Side-chain replacements in a minibinder against a Yae1 N-terminal domain-containing protein

A glutamate interrupts a stripe of isoleucines and leucines along one helix of the target, placing a negative charge in the middle of a largely nonpolar site. The target is the essential protein Yae1 N-terminal domain-containing protein from Erysipelotrichales, possibly a single domain of it, and the binder is a three-helix minibinder of 84 residues. All structures and outcomes here are computed, and the judgments of interface quality have not been tested by experiment.

Target sequence: MKDKMERFNQDDELRLAAYNRELNIYAHEMELEESYQNGKAEGKKEGREEGKKEGIEEGILLEKKNLTLQLFKSKFPNEDDNFLSNLEAKEYDIIFKMLLENQSLEKIKDAIKR

Starting binder sequence: SAKENFIAVLLGALIAGAERQMEIIKDDPDPNLRRSFRKLKKLHKKLVKLKKDFDNAKPSEIDGILDEALGFGKEFLDIMDELA

Folding the sequences together gives this model.
Amino acid sequence: MKDKMERFNQDDELRLAAYNRELNIYAHEMELEESYQNGKAEGKKEGREEGKKEGIEEGILLEKKNLTLQLFKSKFPNEDDNFLSNLEAKEYDIIFKMLLENQSLEKIKDAIKR
Amino acid sequence: SAKENFIAVLLGALIAGAERQMEIIKDDPDPNLRRSFRKLKKLHKKLVKLKKDFDNAKPSEIDGILDEALGFGKEFLDIMDELA
């Protein structure tokens, strides 16, 4: 009886942990998109063309980062991706194209190394 | 398979990315943004069709679908560069 109860509680805890992890992933992606849209919406709302241009550029950067990270995690699920966390848009373009071309992790890291 | 998983991730990411970009610029009258919106709409239609083909694919069709998805990935980057 006690073993059955403990296993039941452990199964529920594992399910809840997996569910919360998925929610945290989705919440993170929604936060990135919200930040991108807020920057663009704020520029439009104020009628400032400079703010509009900056919001669009920042949103493109975040989109390129998001796409590159998703593809990287798909190809290299056990590798550290910290080297991808703060790149320029052109650098994300290079890495994204290298991921599409099935380039090695070593070549990908070398492409943005100084 | 690793190849099928990569195709699924790539197509999912491109479809979502195209939808986000179209929503952001949908009401902007700038002629350059209108041109980019039309390109994104065309690409999105092709991506949704390819996703359908992928979901129903025979094993022999997977390599061809991957080649198309890679081409659409490059096309998406080209459109993003035009927006910048």
């Amino acid at each position: 009886m006690k073993d059955k109860m403990e296993r039941f509680n452990q199964d529920d805890e594992l399910r809840l942990a997996a569910y919360n992890r998925e929610l945290n992933i989705y919440a993170h992606e929604m936060e990135l998109e919200e930040s991108y849209q807020n920057g663009k919406a704020e520029g439009k709302k104020e009628g400032r063309e400079e703010g509009k241009k900056e919001g669009i550029e920042e949103g493109i950067l975040l989109e390129k980062k998001n796409l590159t990270l998703q593809l990287f995690k798909s190809k290299f699920p056990n590798e550290d991706d910290n080297f991808l966390s703060n790149l320029e848009a052109k650098e994300y373009d290079i890495i994204f194209k290298m991921l599409l071309e099935n380039q090695s992790l070593e070549k990908i890291k070398d492409a943005i190394k100084r | 398979s690793a190849k099928e998983n990569f195709i699924a991730v790539l197509l999912g990411a491109l479809i979502a990315g195209a939808e986000r970009q179209m929503e952001i610029i949908k009401d902007d009258p700038d002629p350059n943004l209108r041109r980019s919106f039309r390109k994104l709409k065309k690409l999105h239609k092709k991506l949704v069709k390819l996703k359908k083909d992928f979901d129903n694919a025979k094993p022999s069709e997977i390599d061809g679908i991957l080649d198309e998805a890679l081409g659409f990935g490059k096309e998406f980057l080209d459109i993003m560069d035009e927006l910048a």

In the starting model, binder R20 on helix 1 forms a salt bridge with that glutamate, target E63. Earlier in the same helix, binder N5, F6, V9 and L10 meet a patch made of target Q70, L71, S74, K75 and L100. Helix 2 rests L33 against target I56, while helix 3 runs across target I60, E63, K64, L67, F96, K97 and L100. Each candidate is made from the best design so far and compared with it.

The first candidate, L77A on helix 3, is strongly disfavored by the calculation. The leucine lies against target F96 and K97, whereas the alanine variant cannot be placed on the target with confidence. A methyl group probably cannot fill the space beside the aromatic ring and the lysine's hydrocarbon stem.

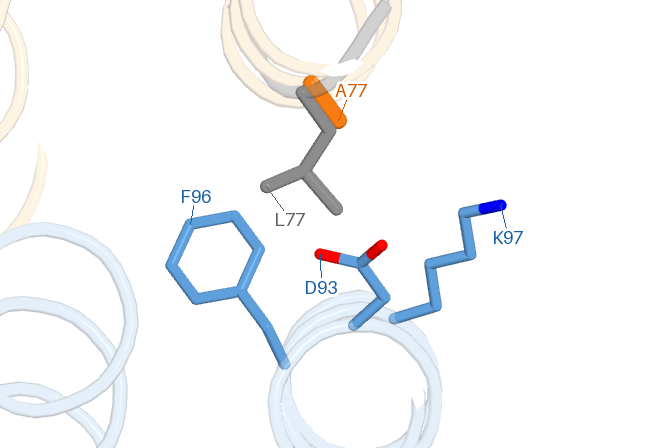
L77A, with the variant laid onto the earlier pose, shows the old side chain in gray, the new one in orange and target D93, F96 and K97 in blue. Dashes in these pictures mark polar contacts in a single prediction; the discussion ignores those that don't recur across predictions.

L83M, near the end of helix 3, gives a better predicted binder. Both side chains rest on target I60, so no new partner accounts for the gain. The longer, unbranched methionine may simply fit around the isoleucine more comfortably. M83 is carried forward.

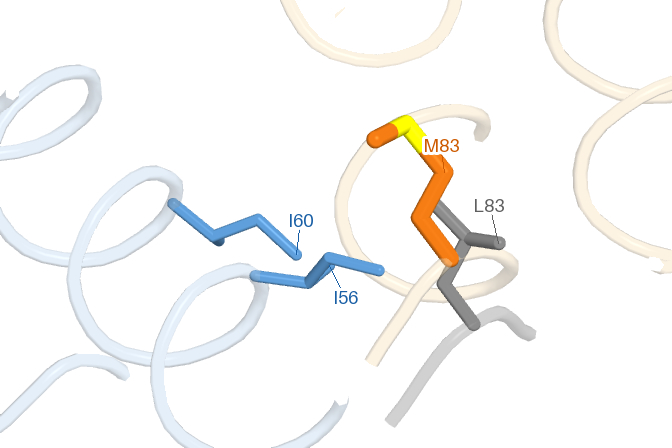
L83M is shown with target I56 and I60.

The paired replacements L14V and D28I rank better. On helix 1, L14 grazes target L67 and F96, and valine keeps only the light touch on L67. In the loop that follows, D28 gives up a salt bridge with target K52, and isoleucine settles against target I56. Binder M80 also gains contact with target E63. Covering a nonpolar side chain may be worth more than an ion pair that competes with water, although this candidate cannot separate the two replacements. Both are carried forward.

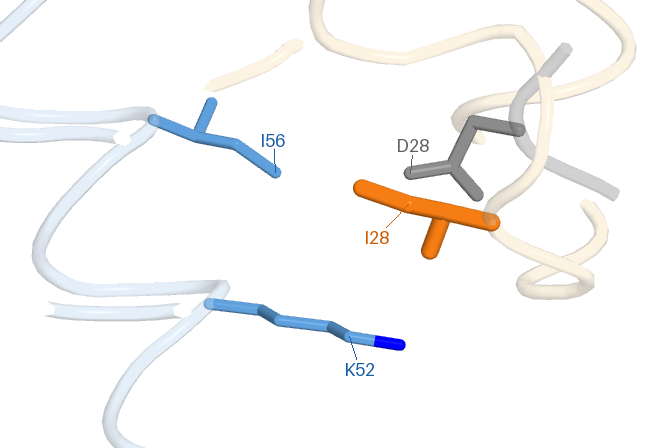
D28I is shown with target K52 and I56.

M80L on helix 3 leaves the ranking about the same. Leucine meets target I60, E63 and K64 just as methionine does, while the pose shifts and binder Q21 gains a hydrogen bond to target E63. Either aliphatic side chain appears to suit this space, and M80 stays.

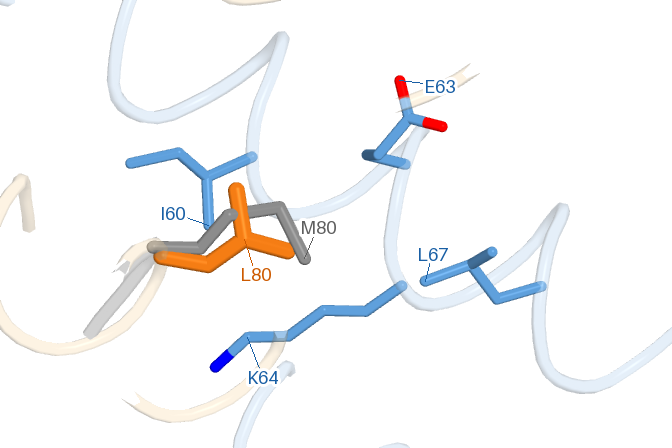
M80L is shown among target I60, E63, K64 and L67.

Together, S1Y and E4S at the binder's N terminus rank far worse. Neither position has a stable contact with the target before or after. The binder moves, and its Q21 forms a hydrogen bond to the backbone of target G59, but the contacts do not explain the loss or assign it to either replacement.

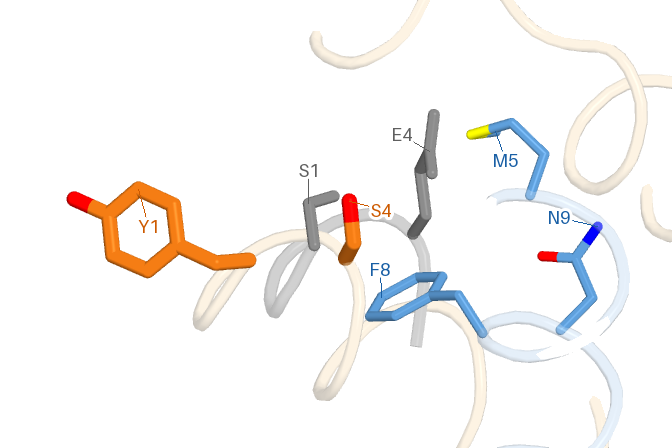
S1Y and E4S are shown with target M5, F8 and N9.

F6E on helix 1 is predicted to be very harmful. The phenylalanine lies against target L71 and K75; glutamate still touches L71 and forms a salt bridge with K75. In the altered pose, binder L10 loses target L71 and L100, and binder F76 loses target L67. New contacts from binder V14 and L77 to target L67, and from binder Q21 to target E63, do not make up the difference. A charge seems a poor substitute for the ring in this nonpolar cluster, even when it finds a partner.

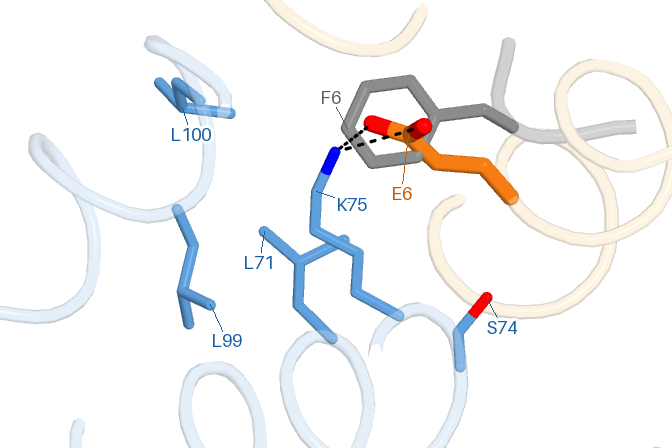
F6E is shown with target L71, S74, K75, L99 and L100.

The calculation is indifferent to I24F, late in helix 1. In the best design so far, isoleucine only brushes target I56, whereas phenylalanine lies against target G55 and I56 in a shifted pose. The added contact brings no evident benefit, and I24 is retained.

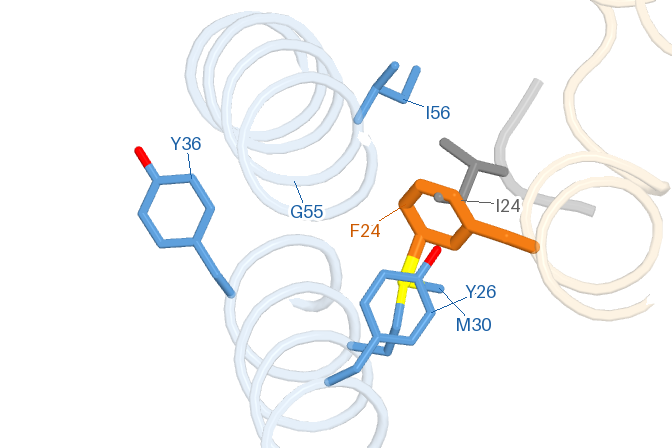
I24F is shown with target Y26, M30, Y36, G55 and I56.

At the next position, I25L makes a far poorer predicted binder. Both isomers make only glancing contact with target I56, but the pose changes and binder M80 loses its contact with target K64. Moving the side-chain branch might disturb the binder's own packing, though the local contacts do not account for so large an effect.

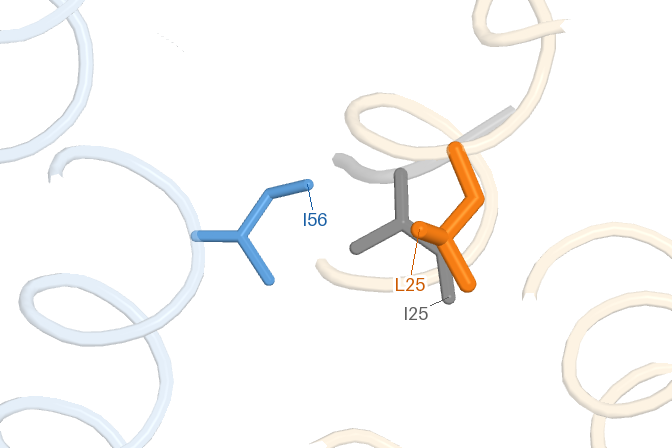
I25L is shown beside target I56.

R20A on helix 1 is expected to hurt greatly. In the best design so far, the arginine forms its salt bridge with target E63 and also lies against target H28, to which it hydrogen bonds. With alanine, no reliable pose emerges. The reach and positive charge of arginine probably help to locate the binder over the glutamate, although alanine removes both at once and cannot distinguish their roles.

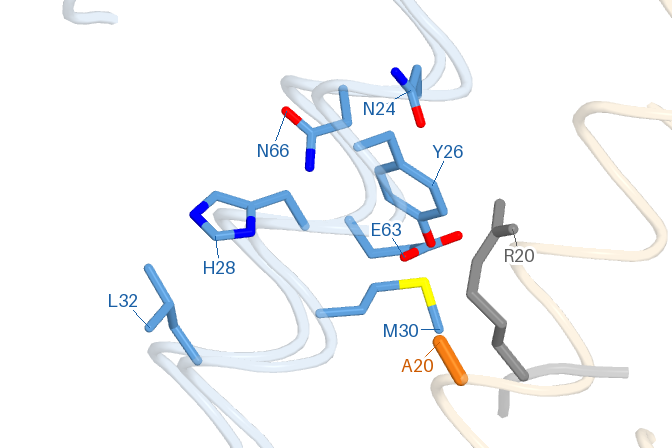
R20A is shown with target residues including H28, E63 and N66.

F6Y ranks far worse. Tyrosine keeps the contact with target L71, loses the one with K75 and hydrogen bonds to the backbone of target L99 as the binder shifts. Accommodating the hydroxyl may pull the ring out of place. Taken with F6E, this suggests that the patch is poorly suited to a polar group at binder position 6, whether charged or neutral.

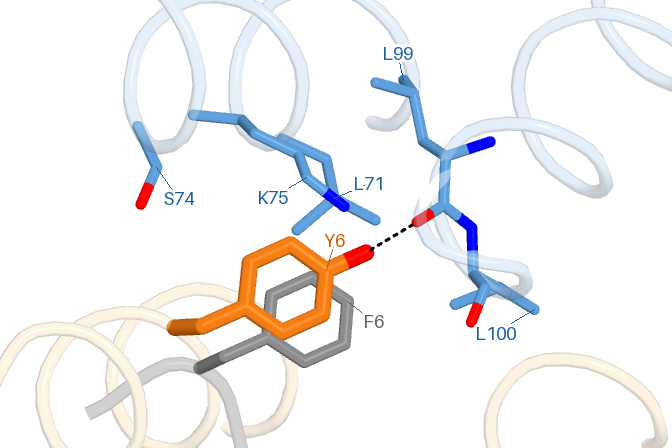
F6Y is shown with target L71, S74, K75, L99 and L100.

N5Q on helix 1 is predicted to be harmless but no improvement. The asparagine, hydrogen bonded to target S74 in the starting model, only skims it in the best design so far. Glutamine skims target S74 and R15 in a changed pose. Such light contact may explain why the length of the amide matters little, and N5 remains.

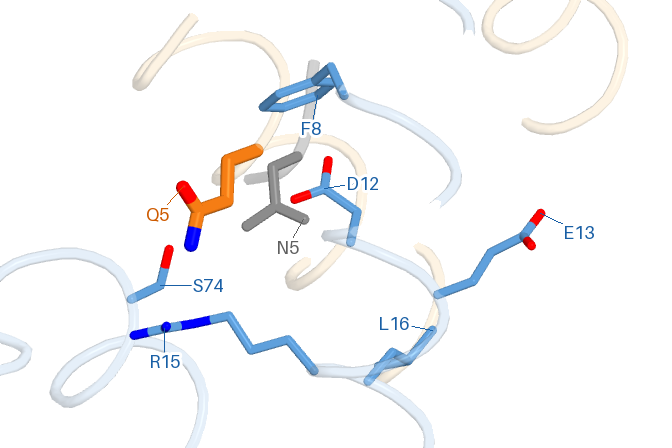
N5Q is shown with target residues including R15 and S74.

The candidate combining K74S and A84F is disfavored by the calculation. On helix 3, K74 leans on target L100, which serine scarcely reaches. At the C terminus, A84 has only a slight contact with target I60, while phenylalanine lies against E57 and I60. Lost coverage of L100 could outweigh the new terminal contact, but the ring could also be a liability, and neither replacement is tested alone.

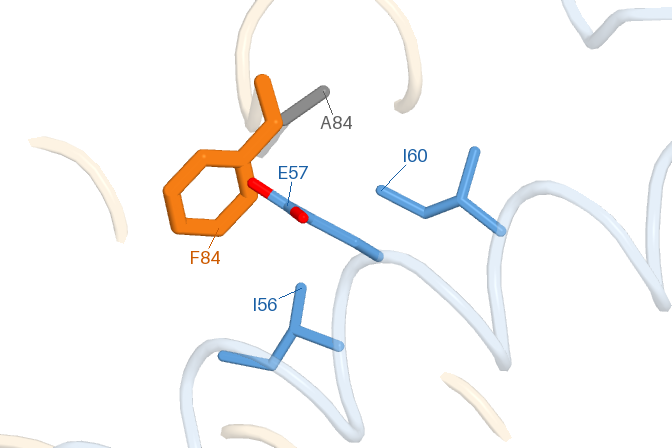
A84F is shown with target I56, E57 and I60.

D81L on helix 3 yields a much poorer predicted binder. The aspartate forms a salt bridge with target K64 while sitting near the like charge of target D93. Leucine removes both interactions and rests against D93. The pose shifts, binder L77 loses target K97, and binder Q21 comes against target E63. The salt bridge appears to be worth more than the repulsion costs, and a nonpolar side chain probably fits badly between two charges.

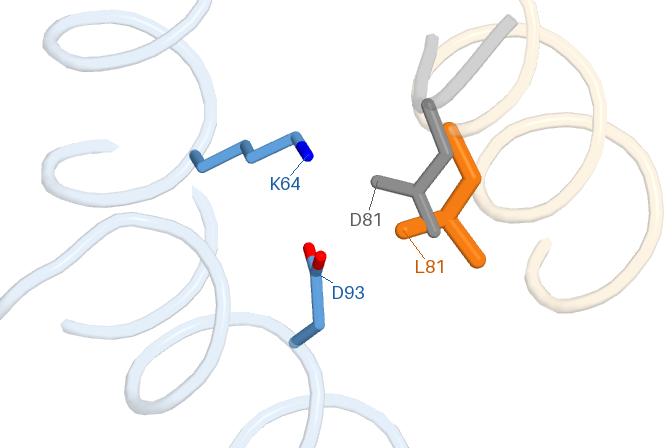
D81L is shown with target K64 and D93.

K74L is favored by the calculation. Where lysine contacts target L100, leucine contacts both L100 and K97. It plausibly offers a better nonpolar surface to the target leucine and the lysine's stem, while removing a positive charge from the vicinity of K97. Serine also removes that charge but offers little surface, so the earlier candidate is consistent with a need for packing here. L74 is carried forward.

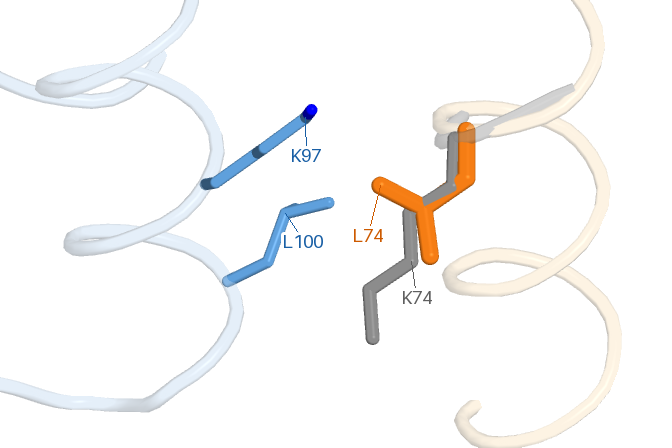
K74L is shown with target K97 and L100.

V14L with M80L ranks about level with the best design so far and is not adopted. Either residue at binder position 14 merely grazes target L67. L80 keeps the contacts with target I60, E63 and K64, and binder Q21 again hydrogen bonds to E63. Since M80L alone is also neutral, position 14 seems insensitive to this exchange. That points toward D28I as the source of the earlier paired gain, though only indirectly.

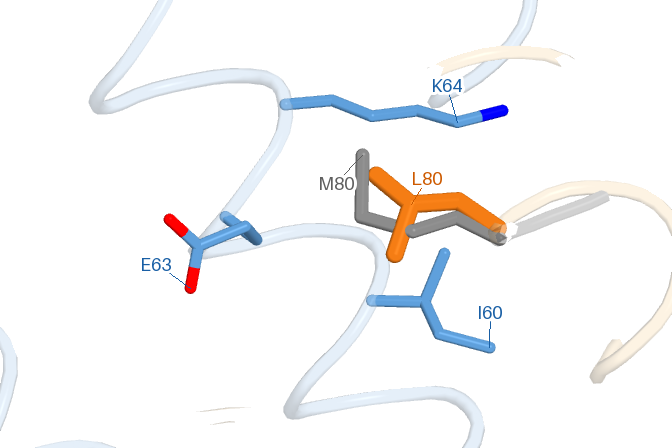
M80L is shown with target I60, E63 and K64, with the old binder laid onto the new pose.

V9M on helix 1 is expected to hurt. Valine sits against target Q70 and S74. Methionine keeps both and extends to target L71, but binder N5 loses its hydrogen bond to S74, which is present in the best design so far. The longer side chain may crowd a place where the helices already approach closely.

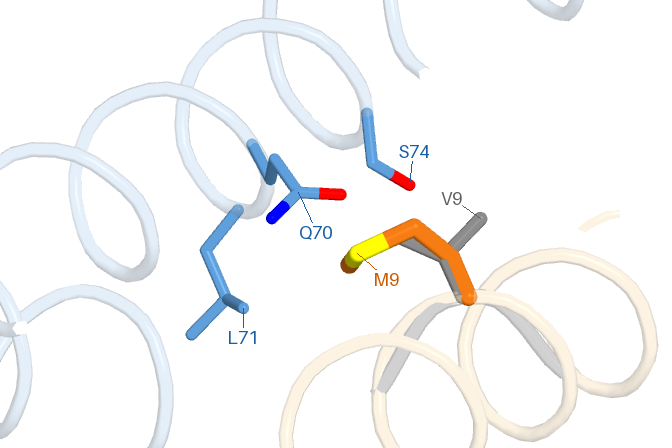
V9M is shown with target Q70, L71 and S74, with the old binder laid onto the new pose.

M80W is predicted to be severely harmful. Tryptophan adds target L67 to the methionine's contacts with I60, E63 and K64, yet the binder is displaced. Its F76 loses target E63, and its D81 loses the salt bridge with target K64. Because leucine is tolerated here, the likely cause is the bulk of the rigid indole, which may push its neighbors away from their partners.

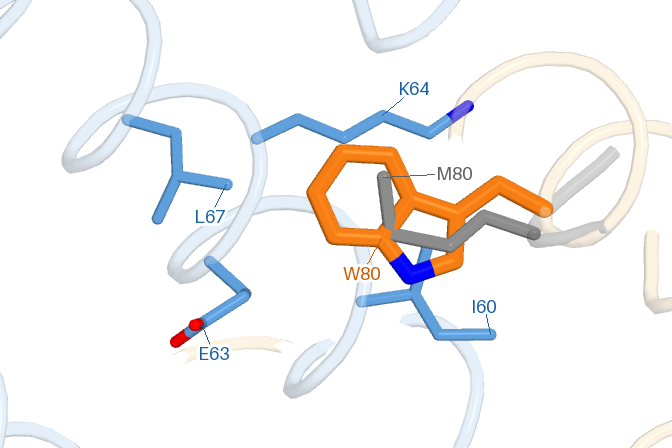
M80W is shown with target I60, E63, K64 and L67, with the old binder laid onto the new pose.

S36A on helix 2 is expected neither to help nor to hurt, and S36 stays. Neither side chain holds a contact with the target. The hydrogen bond from binder Q21 to target E63 appears once more, again without improving the ranking.

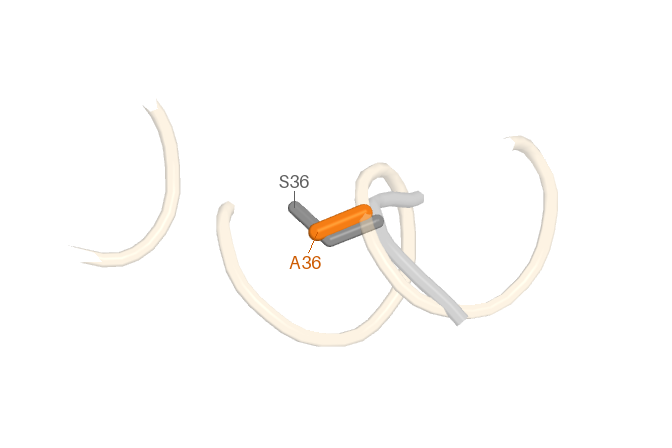
S36A is shown with no target residue close enough to be drawn.

The best design overall is the K74L candidate, which carries L14V, D28I, K74L and L83M. It ranks far better than the start, and its interface is predicted with confidence.

Final binder sequence: SAKENFIAVLLGAVIAGAERQMEIIKDIPDPNLRRSFRKLKKLHKKLVKLKKDFDNAKPSEIDGILDEALGFGLEFLDIMDEMA

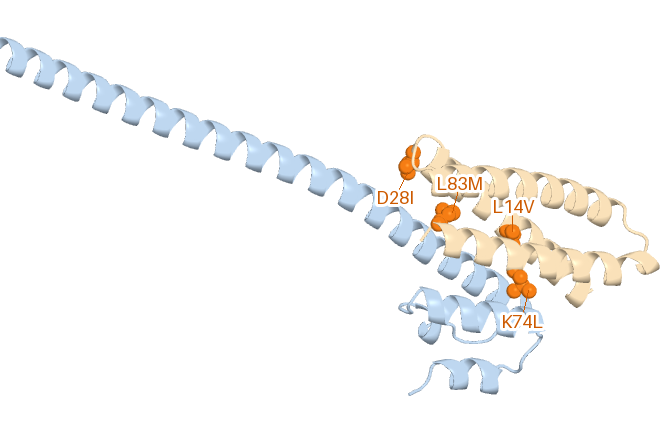
The final complex shows the target in pale blue and the binder in pale orange, with the side chains that differ from the start as orange spheres.

Against this target, the predictions favor closely fitted nonpolar side chains on binder helices 1 and 3. At one end of the site, they favor phenylalanine at position 6 against target L71, K75 and L100, with a compact valine at 9; binder L10 and L70 share this patch but are not varied. Target F96, K97 and L100 are best served by leucines at 74 and 77. In the center, beside binder F76, position 80 suits a medium aliphatic residue, either methionine or leucine. At the other end, methionine at 83 is preferred against target I60, and isoleucine at 28 probably helps by joining binder L33 on target I56.

The predictions also favor keeping complementary charges at the center, with binder R20 facing target E63 and binder D81 facing target K64. They disfavor trimming positions 20 or 77 to alanine, placing leucine at 81, adding polarity at 6, and adding bulk at 9 or 80. I25L and the pairing of S1Y with E4S are disfavored too, for unclear reasons. An added contact or hydrogen bond is not enough to improve predicted binding, especially when it comes at the expense of established contacts nearby.